The target is an IclR-ED domain-containing protein from Gluconobacter.

Target sequence: MFQETHETVDFSTVYGKEVTFIEKIHSDQEIRVVPKSGRPMPLHAMSNGKAMLSMMSKSEIQSLLGSQPLKMTPHTKTNVKDILNEIETVKATGYAYDFEEHSEGVCCIASPIVIPGHRPYAISITVPFFRFKKNIPLFQESLNRCKNKIELF

Starting minibinder sequence: MFSEDDIETTVLTLKGKKIVIERLRNFPGADDPVRLRLLAIFLFYTIGMYFLGVPEEEGDEIFSQFDDVPDENLLEAVLKYFEENSEN

In silico complex, binder last:
Amino acid sequence: MFQETHETVDFSTVYGKEVTFIEKIHSDQEIRVVPKSGRPMPLHAMSNGKAMLSMMSKSEIQSLLGSQPLKMTPHTKTNVKDILNEIETVKATGYAYDFEEHSEGVCCIASPIVIPGHRPYAISITVPFFRFKKNIPLFQESLNRCKNKIELF
Amino acid sequence: MFSEDDIETTVLTLKGKKIVIERLRNFPGADDPVRLRLLAIFLFYTIGMYFLGVPEEEGDEIFSQFDDVPDENLLEAVLKYFEENSEN
Repeated sequence: MFQETHETVDFSTVYGKEVTFIEKIHSDQEIRVVPKSGRPMPLHAMSNGKAMLSMMSKSEIQSLLGSQPLKMTPHTKTNVKDILNEIETVKATGYAYDFEEHSEGVCCIASPIVIPGHRPYAISITVPFFRFKKNIPLFQESLNRCKNKIELF
Repeated sequence: MFSEDDIETTVLTLKGKKIVIERLRNFPGADDPVRLRLLAIFLFYTIGMYFLGVPEEEGDEIFSQFDDVPDENLLEAVLKYFEENSEN
């Protein structure tokens, strides 16, 4: 993923109700995403979080979201029905997106990592908004290649 | 449940190429052999061919050198391999 994109890439899981980055490789580009520590990491506002929600039942998703999902930016989806509909799209396509929903100026794409009998994992690519949409085909290919190597485990 | 004190940073450097890797430590399941194996595969296939300066098709053969490494040791073995096999 890093070797094709030079963007920030990560391997993540869920602890409690939040996304947890397990391993992160930082972009080597001058204009890059630098995460701020101590911020909430809600599953519904992050591409890797949505990817992991797509591996859960509807009742599990509703339990994790609660009645009032946190609003991180003007773009965050906070309506539970809209979030559930988006998760169904993630199940159907294999890709989750975050268009400035966690941080303004930041976009993400993620894929679920399915390891039979294990907890949910995700891999993701985090990109400044101005480089994101034009490179989506490259990001999708990069995610698929890495996912196939991990899931052959 | 994480802080900056729980993050281990590794910097790989070769001829002006710099790769910065952060790994979370000191959390439930940090030493899980399955998770450590998945992280080793993730690391190797996301940066390995670029860092080693080899064609992508050589990746599976190179990774097969770790077939006898226990899962709990695999991530550290991959990192050590990158450090020992860096180009000048």

All structures and binding outcomes described here are computational predictions, and none comes from an experiment.

## Variant 1: K18R

K18R replaces a lysine on the binder's second strand that only grazes target Asp28. The sequence containing K18R is predicted to bind the target more tightly than the starting design, and the mutation is carried forward. Arg18 also makes only marginal contact with Asp28, and binder Ile21 loses its contact with target Ile25. The positive charge is conserved, and the contacts do not explain the gain.

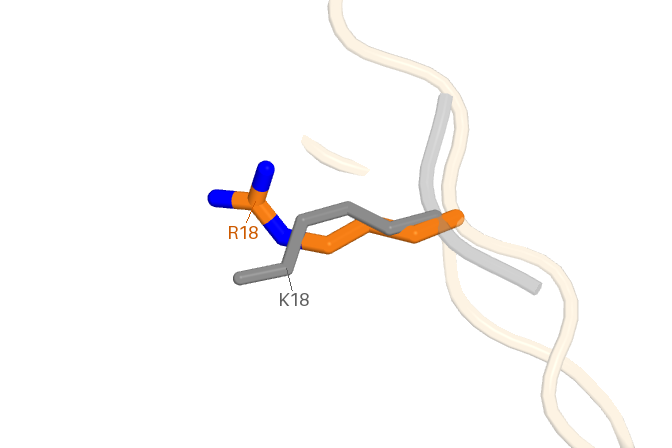
K18R, with the old side chain in gray and the new one in orange; target residues, blue in close-ups, are too distant to be drawn here. Here and below, any dashes link polar atoms that lie close in one sampled model; the text follows the consensus of the predictions, so the two can differ.

## Variant 2: R35F

R35F alters the binder's first helix, where Arg35 hydrogen-bonds to target Tyr15 and Tyr121, rests against Ile22 and Tyr121, and lies near the like-charged Arg119. Given R35F, the variant is expected to fall short of the best design so far in binding, and it is dropped. Phe35 contacts target Phe11, Ile22 and Tyr121, but its ring cannot replace the hydrogen bonds. Their loss probably outweighs any relief of charge repulsion.

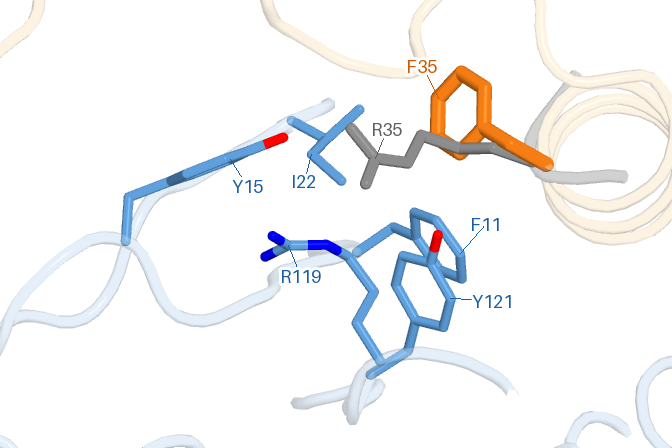
R35F with target Phe11, Tyr15, Ile22, Arg119 and Tyr121.

## Variant 3: R35Y

R35Y replaces the same binder arginine, the hydrogen-bond partner of target Tyr15 and Tyr121, with a ring bearing a hydroxyl. The likely effect is that binding gets much weaker, so Arg35 stays. Tyr35 touches target Phe11 and Ile22 but bonds to neither tyrosine, and the backbone of binder Gly48 loses its hydrogen bond to target Gln3. Both aromatic substitutions suggest that this site suits the reach and hydrogen-bonding geometry of arginine.

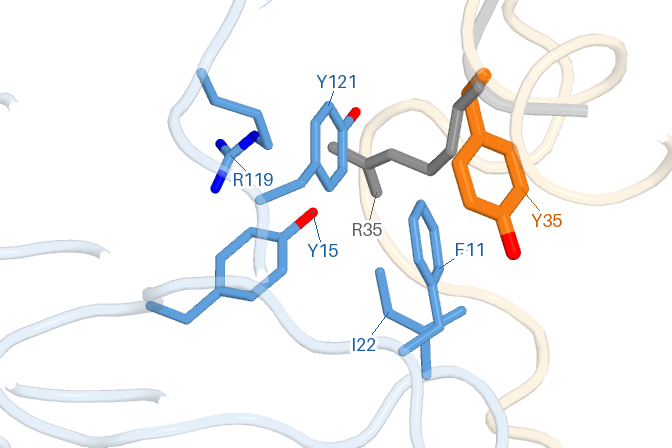
R35Y among target Phe11, Tyr15, Ile22, Arg119 and Tyr121.

## Variant 4: Y45K

Y45K changes a tyrosine in the binder's first helix that leans on target Lys149 and hydrogen-bonds through its backbone to target Gln3. The mutation may leave the binder about as potent at binding as the best design so far, and it is not retained. Lys45 still lies against Lys149 despite their shared charge, while binder Arg18 gains backbone hydrogen bonds with target Ser27 and Asp28. The aromatic ring appears dispensable, perhaps because the hydrocarbon part of lysine offers similar contact.

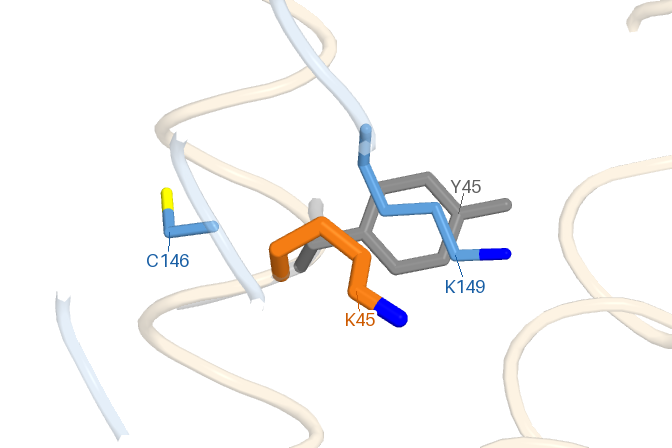
Y45K beside target Cys146 and Lys149.

## Variant 5: F2D

F2D puts an acid in place of a binder loop phenylalanine that touches target Tyr15 and Thr20. The sequence containing F2D is predicted to bind more loosely than the best design so far and is set aside. Asp2 makes no lasting contact with the target, and binder Met49 no longer rests against target Gln3. A short, charged side chain probably cannot cover the surface that the ring reaches.

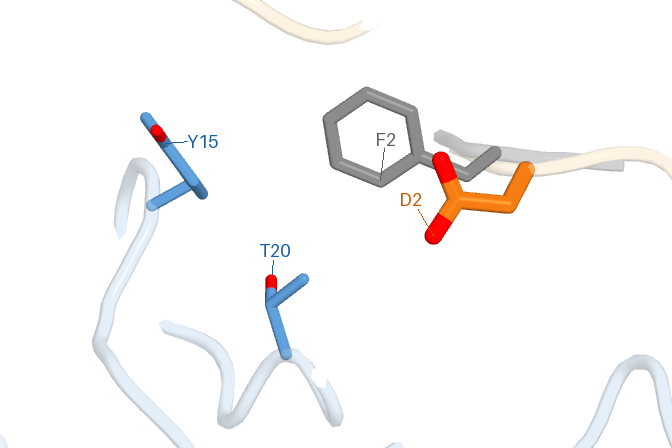
F2D with target Tyr15 and Thr20.

## Variant 6: E56K

E56K reverses a charge in the binder's second helix, where Glu56 forms a salt bridge with target Arg145 and sits near the like-charged target Glu4. Given E56K, the variant is expected to roughly equal the best design so far in binding, and Glu56 is kept. Lys56 loses the salt bridge and lies against target Lys149. Either charge meets a like-charged neighbor here, which may be why neither has a clear advantage.

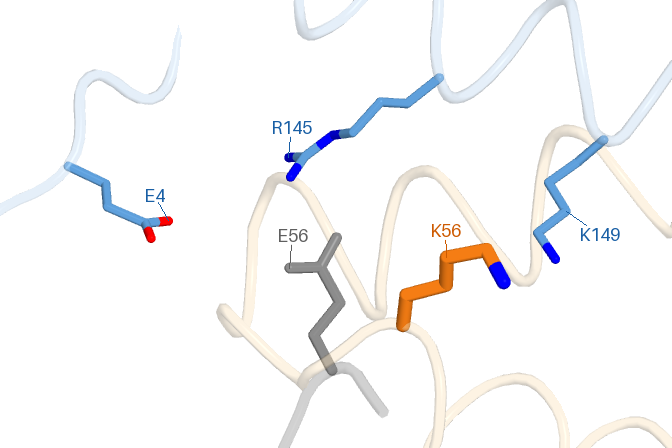
E56K with target Glu4, Arg145 and Lys149.

## Variant 7: F42S

F42S removes a large ring from the binder's first helix, where Phe42 contacts target Met1, Val9, Asp10, Phe11, Glu23, Ile25, Ile123 and Ile150. The likely effect is that binding gets neither stronger nor weaker, and the mutation is not adopted. Ser42 reaches only Phe11 and Ile150, and the binder shifts so that its Leu39 meets target Glu23 and its Leu43 settles against target Glu23 and Ile25. This rearrangement may compensate for the missing ring.

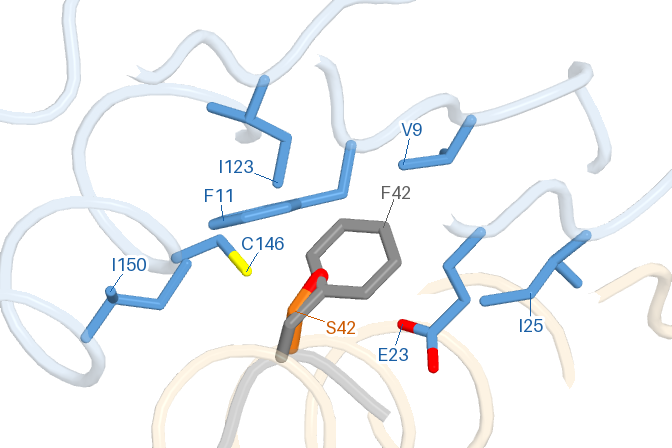
F42S among target residues including Val9, Phe11, Glu23, Ile25, Ile123 and Ile150.

## Variant 8: L43E

L43E introduces an acid into the binder's first helix, at a leucine that only brushes target Glu23 and Ile25. The mutation may render the binder more potent at binding than the best design so far, and it is carried forward alongside K18R. Glu43 lies near the like-charged Glu23, so its own contacts do not explain the gain. The benefit may be indirect: binder Arg18 now forms a salt bridge with target Asp28, and binder Arg37 hydrogen-bonds to the backbone of target Phe153.

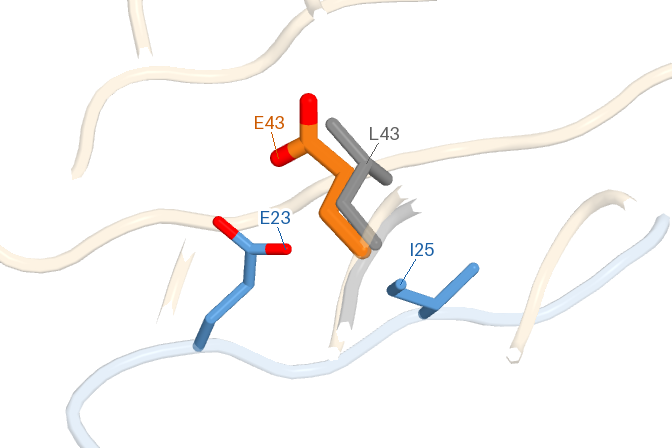
L43E beside target Glu23 and Ile25.

## Variant 9: L38A

L38A shortens a leucine in the binder's first helix that nestles among target Phe11, Ile115, Tyr121 and Ile150. The sequence containing L38A is predicted to bind about as tightly as the best design so far, and Leu38 stays. Ala38 touches only Phe11, but binder Phe2 regains contact with target Tyr15 and binder Asp32 hydrogen-bonds to target His118. These additions may offset the lost nonpolar contact.

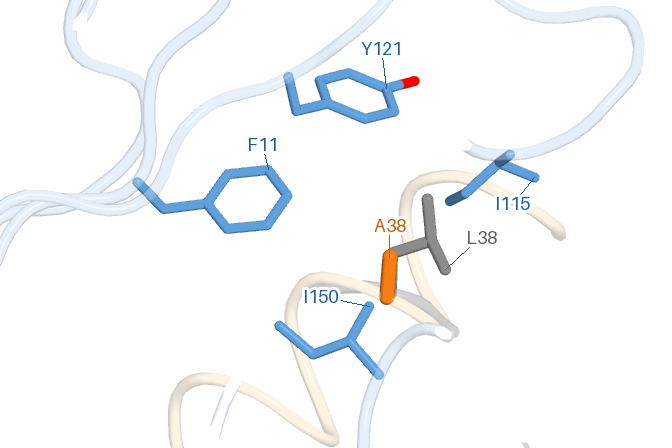
L38A with target Phe11, Ile115, Tyr121 and Ile150.

## Variant 10: G59A

G59A adds a methyl group in the binder's second helix, at a glycine with no persistent target contact. Given G59A, the variant is expected to bind about as well as the best design so far, and it is not retained. Ala59 does not engage the target either. Alanine generally stabilizes helices better than glycine, but any such effect seems to matter little to this interface.

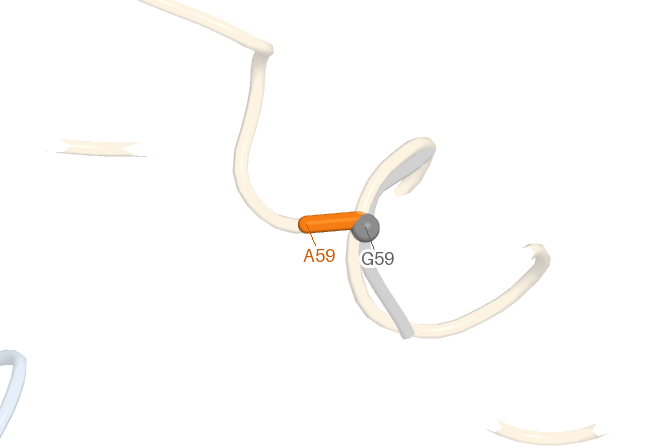
G59A, with no target residue near enough to be drawn.

## Variant 11: E43K

E43K reverses the charge of binder Glu43, which sits close to target Glu23. The likely effect is that binding gets weaker, so Glu43 remains. Lys43 forms a salt bridge with target Glu23, but binder Arg23 loses its own bridge to that residue, and binder Arg18 parts from target Asp28. The lysine may compete for an acid that already has a partner, so that an attractive local pairing costs more than it adds.

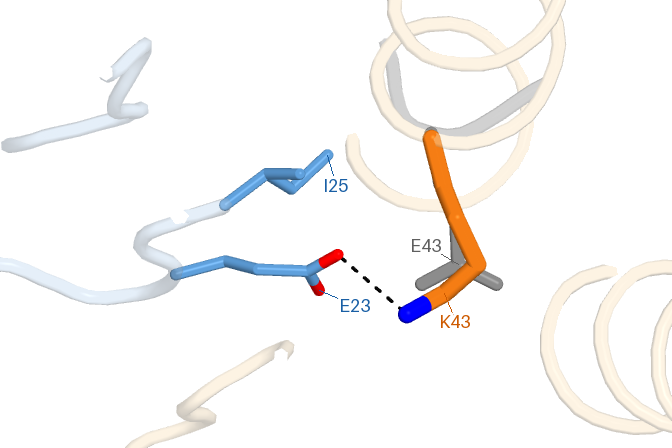
E43K beside target Glu23 and Ile25.

## Variant 12: L38Y

L38Y enlarges the binder leucine that contacts target Phe11, Ile115, Tyr121 and Ile150. The mutation may leave binding potency level with that of the best design so far, and it is not adopted. Tyr38 keeps the contacts with Phe11, Ile115 and Ile150 but loses Tyr121. Together with L38A, this suggests that the largely nonpolar patch accepts side chains of quite different sizes.

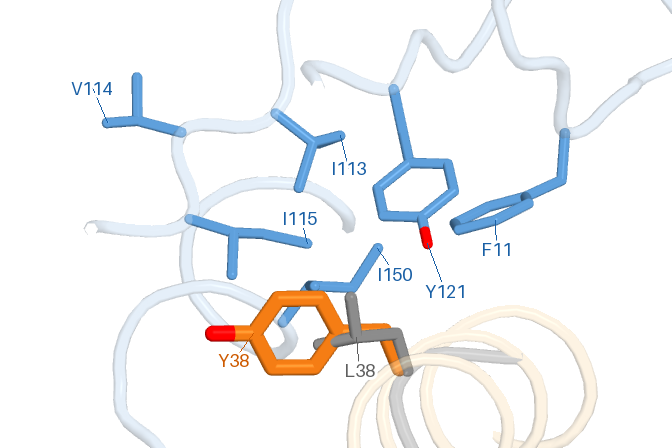
L38Y among target Phe11, Ile113, Val114, Ile115, Tyr121 and Ile150.

## Variant 13: F42W

F42W enlarges the ring of binder Phe42, which now contacts target Val9, Asp10, Phe11, Glu23, Ile25, Ile123 and Ile150. The sequence containing F42W is predicted to bind with essentially unchanged tightness, and Phe42 is kept. Trp42 preserves all these contacts and also reaches target Cys146. Binder Pro28, Leu39 and Thr46, however, lose their packing against target Tyr15, Ile22 and Ile25, respectively, which may cancel the benefit.

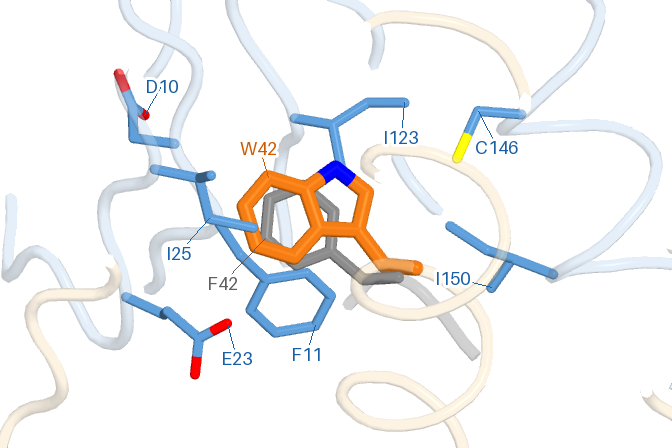
F42W among target residues including Phe11, Ile25, Ile123, Cys146 and Ile150.

## Variant 14: F42D

F42D substitutes a short acid for the same binder ring, whose mostly nonpolar surroundings also include target Asp10 and Glu23. Given F42D, the variant is expected to fall far short of the best design so far in binding, and it is dropped. The binder cannot be placed reliably on the target, so its new contacts are unknown. Because the small serine is tolerated in an earlier variant, the probable cause is the cost of burying a negative charge near other acids, more than the loss of bulk.

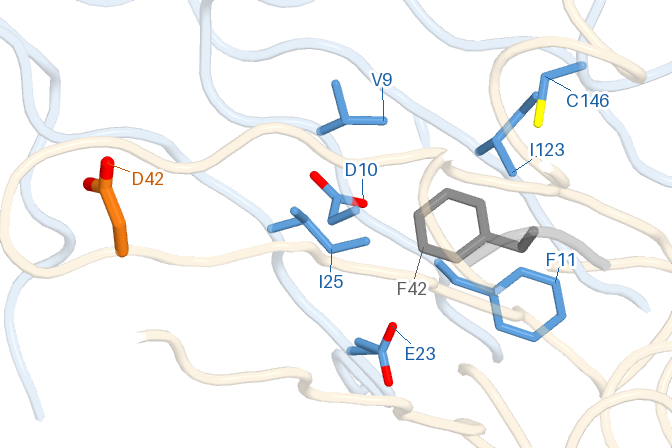
F42D laid onto the earlier design's pose, with target residues including Val9, Asp10, Phe11, Glu23 and Ile25.

## Variant 15: E22R

E22R reverses a charge on the binder's second strand, where Glu22 is hydrogen-bonded backbone to backbone with target Lys24. The likely effect is that binding stays about the same, and the mutation is not carried forward. Arg22 keeps that bond, and binder Lys17 gains a salt bridge with target Glu4. The position probably tolerates either charge because it engages the target through its main chain.

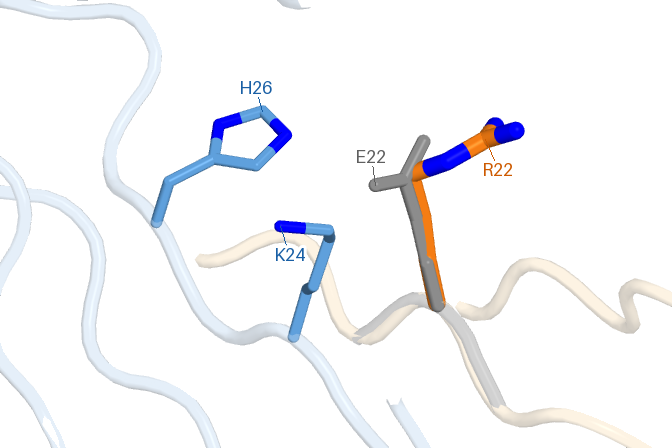
E22R with target Lys24 and His26.

## Variant 16: I21V

I21V trims one carbon from an isoleucine on the binder's second strand that rests against target Glu23 and Ile25. The mutation may render the binder less potent at binding than the best design so far, so Ile21 stays. Val21 touches the same residues, but binder Arg18 loses its salt bridge with target Asp28, and binder Leu39 separates from target Glu23. The smaller side chain may fill the space less snugly and disturb the seating of the strand.

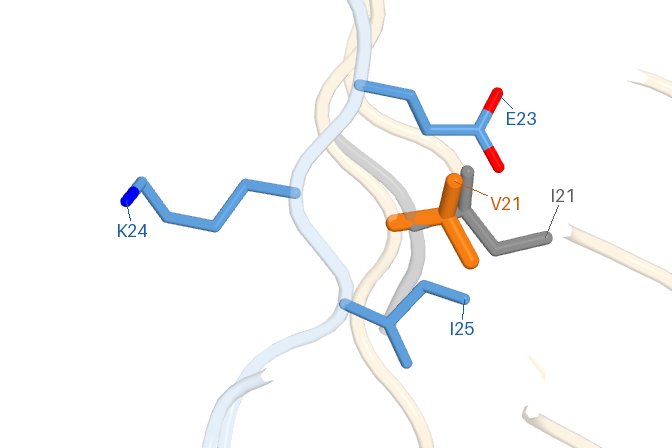
I21V with target Glu23, Lys24 and Ile25.

## The best design

The best design overall is variant 8, which carries K18R and L43E. It is predicted to bind more tightly than the starting design, and its interface is modelled with confidence.

Final sequence: MFSEDDIETTVLTLKGKRIVIERLRNFPGADDPVRLRLLAIFEFYTIGMYFLGVPEEEGDEIFSQFDDVPDENLLEAVLKYFEENSEN

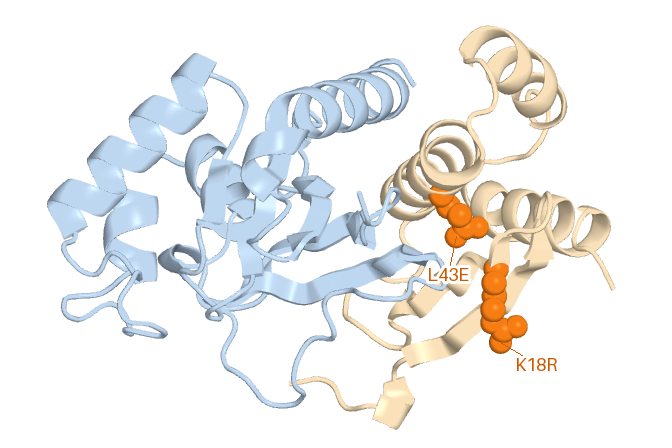
The final complex, with the target in pale blue, the binder in pale orange, and the side chains introduced by K18R and L43E as orange spheres.

## What the predictions favor

The predictions favor a binder that pairs a strand with the target's strand and lays a helix over the adjoining nonpolar surface. Binder Val20, Glu22 and Leu24 bond through their backbones to target His26, Lys24 and Ile22, respectively. On this binder strand, position 22 accepts either charge, position 21 favors isoleucine over valine, and position 18 favors arginine over lysine. The salt bridge from Arg18 to target Asp28 accompanies the predicted gain from L43E and disappears with E43K and I21V, although no variant isolates its contribution.

On the binder's first helix, Leu38, Leu39, Ile41 and Phe42 cover the surface around target Phe11 and Ile150. Size matters less than these contacts suggest, since position 38 accepts alanine or tyrosine and position 42 accepts serine or tryptophan. Position 35 favors arginine, which hydrogen-bonds to target Tyr15 and Tyr121. Position 43 favors glutamate over leucine or lysine despite the nearby target Glu23. Elsewhere in the binder, position 2 favors phenylalanine over aspartate, while Tyr45 and Glu56, near target Lys149, can each become lysine with little predicted effect.

The binder substitutions most strongly disfavored are aspartate at position 42 and tyrosine at 35. The predictions also argue against phenylalanine at 35, aspartate at 2, lysine at 43 and valine at 21.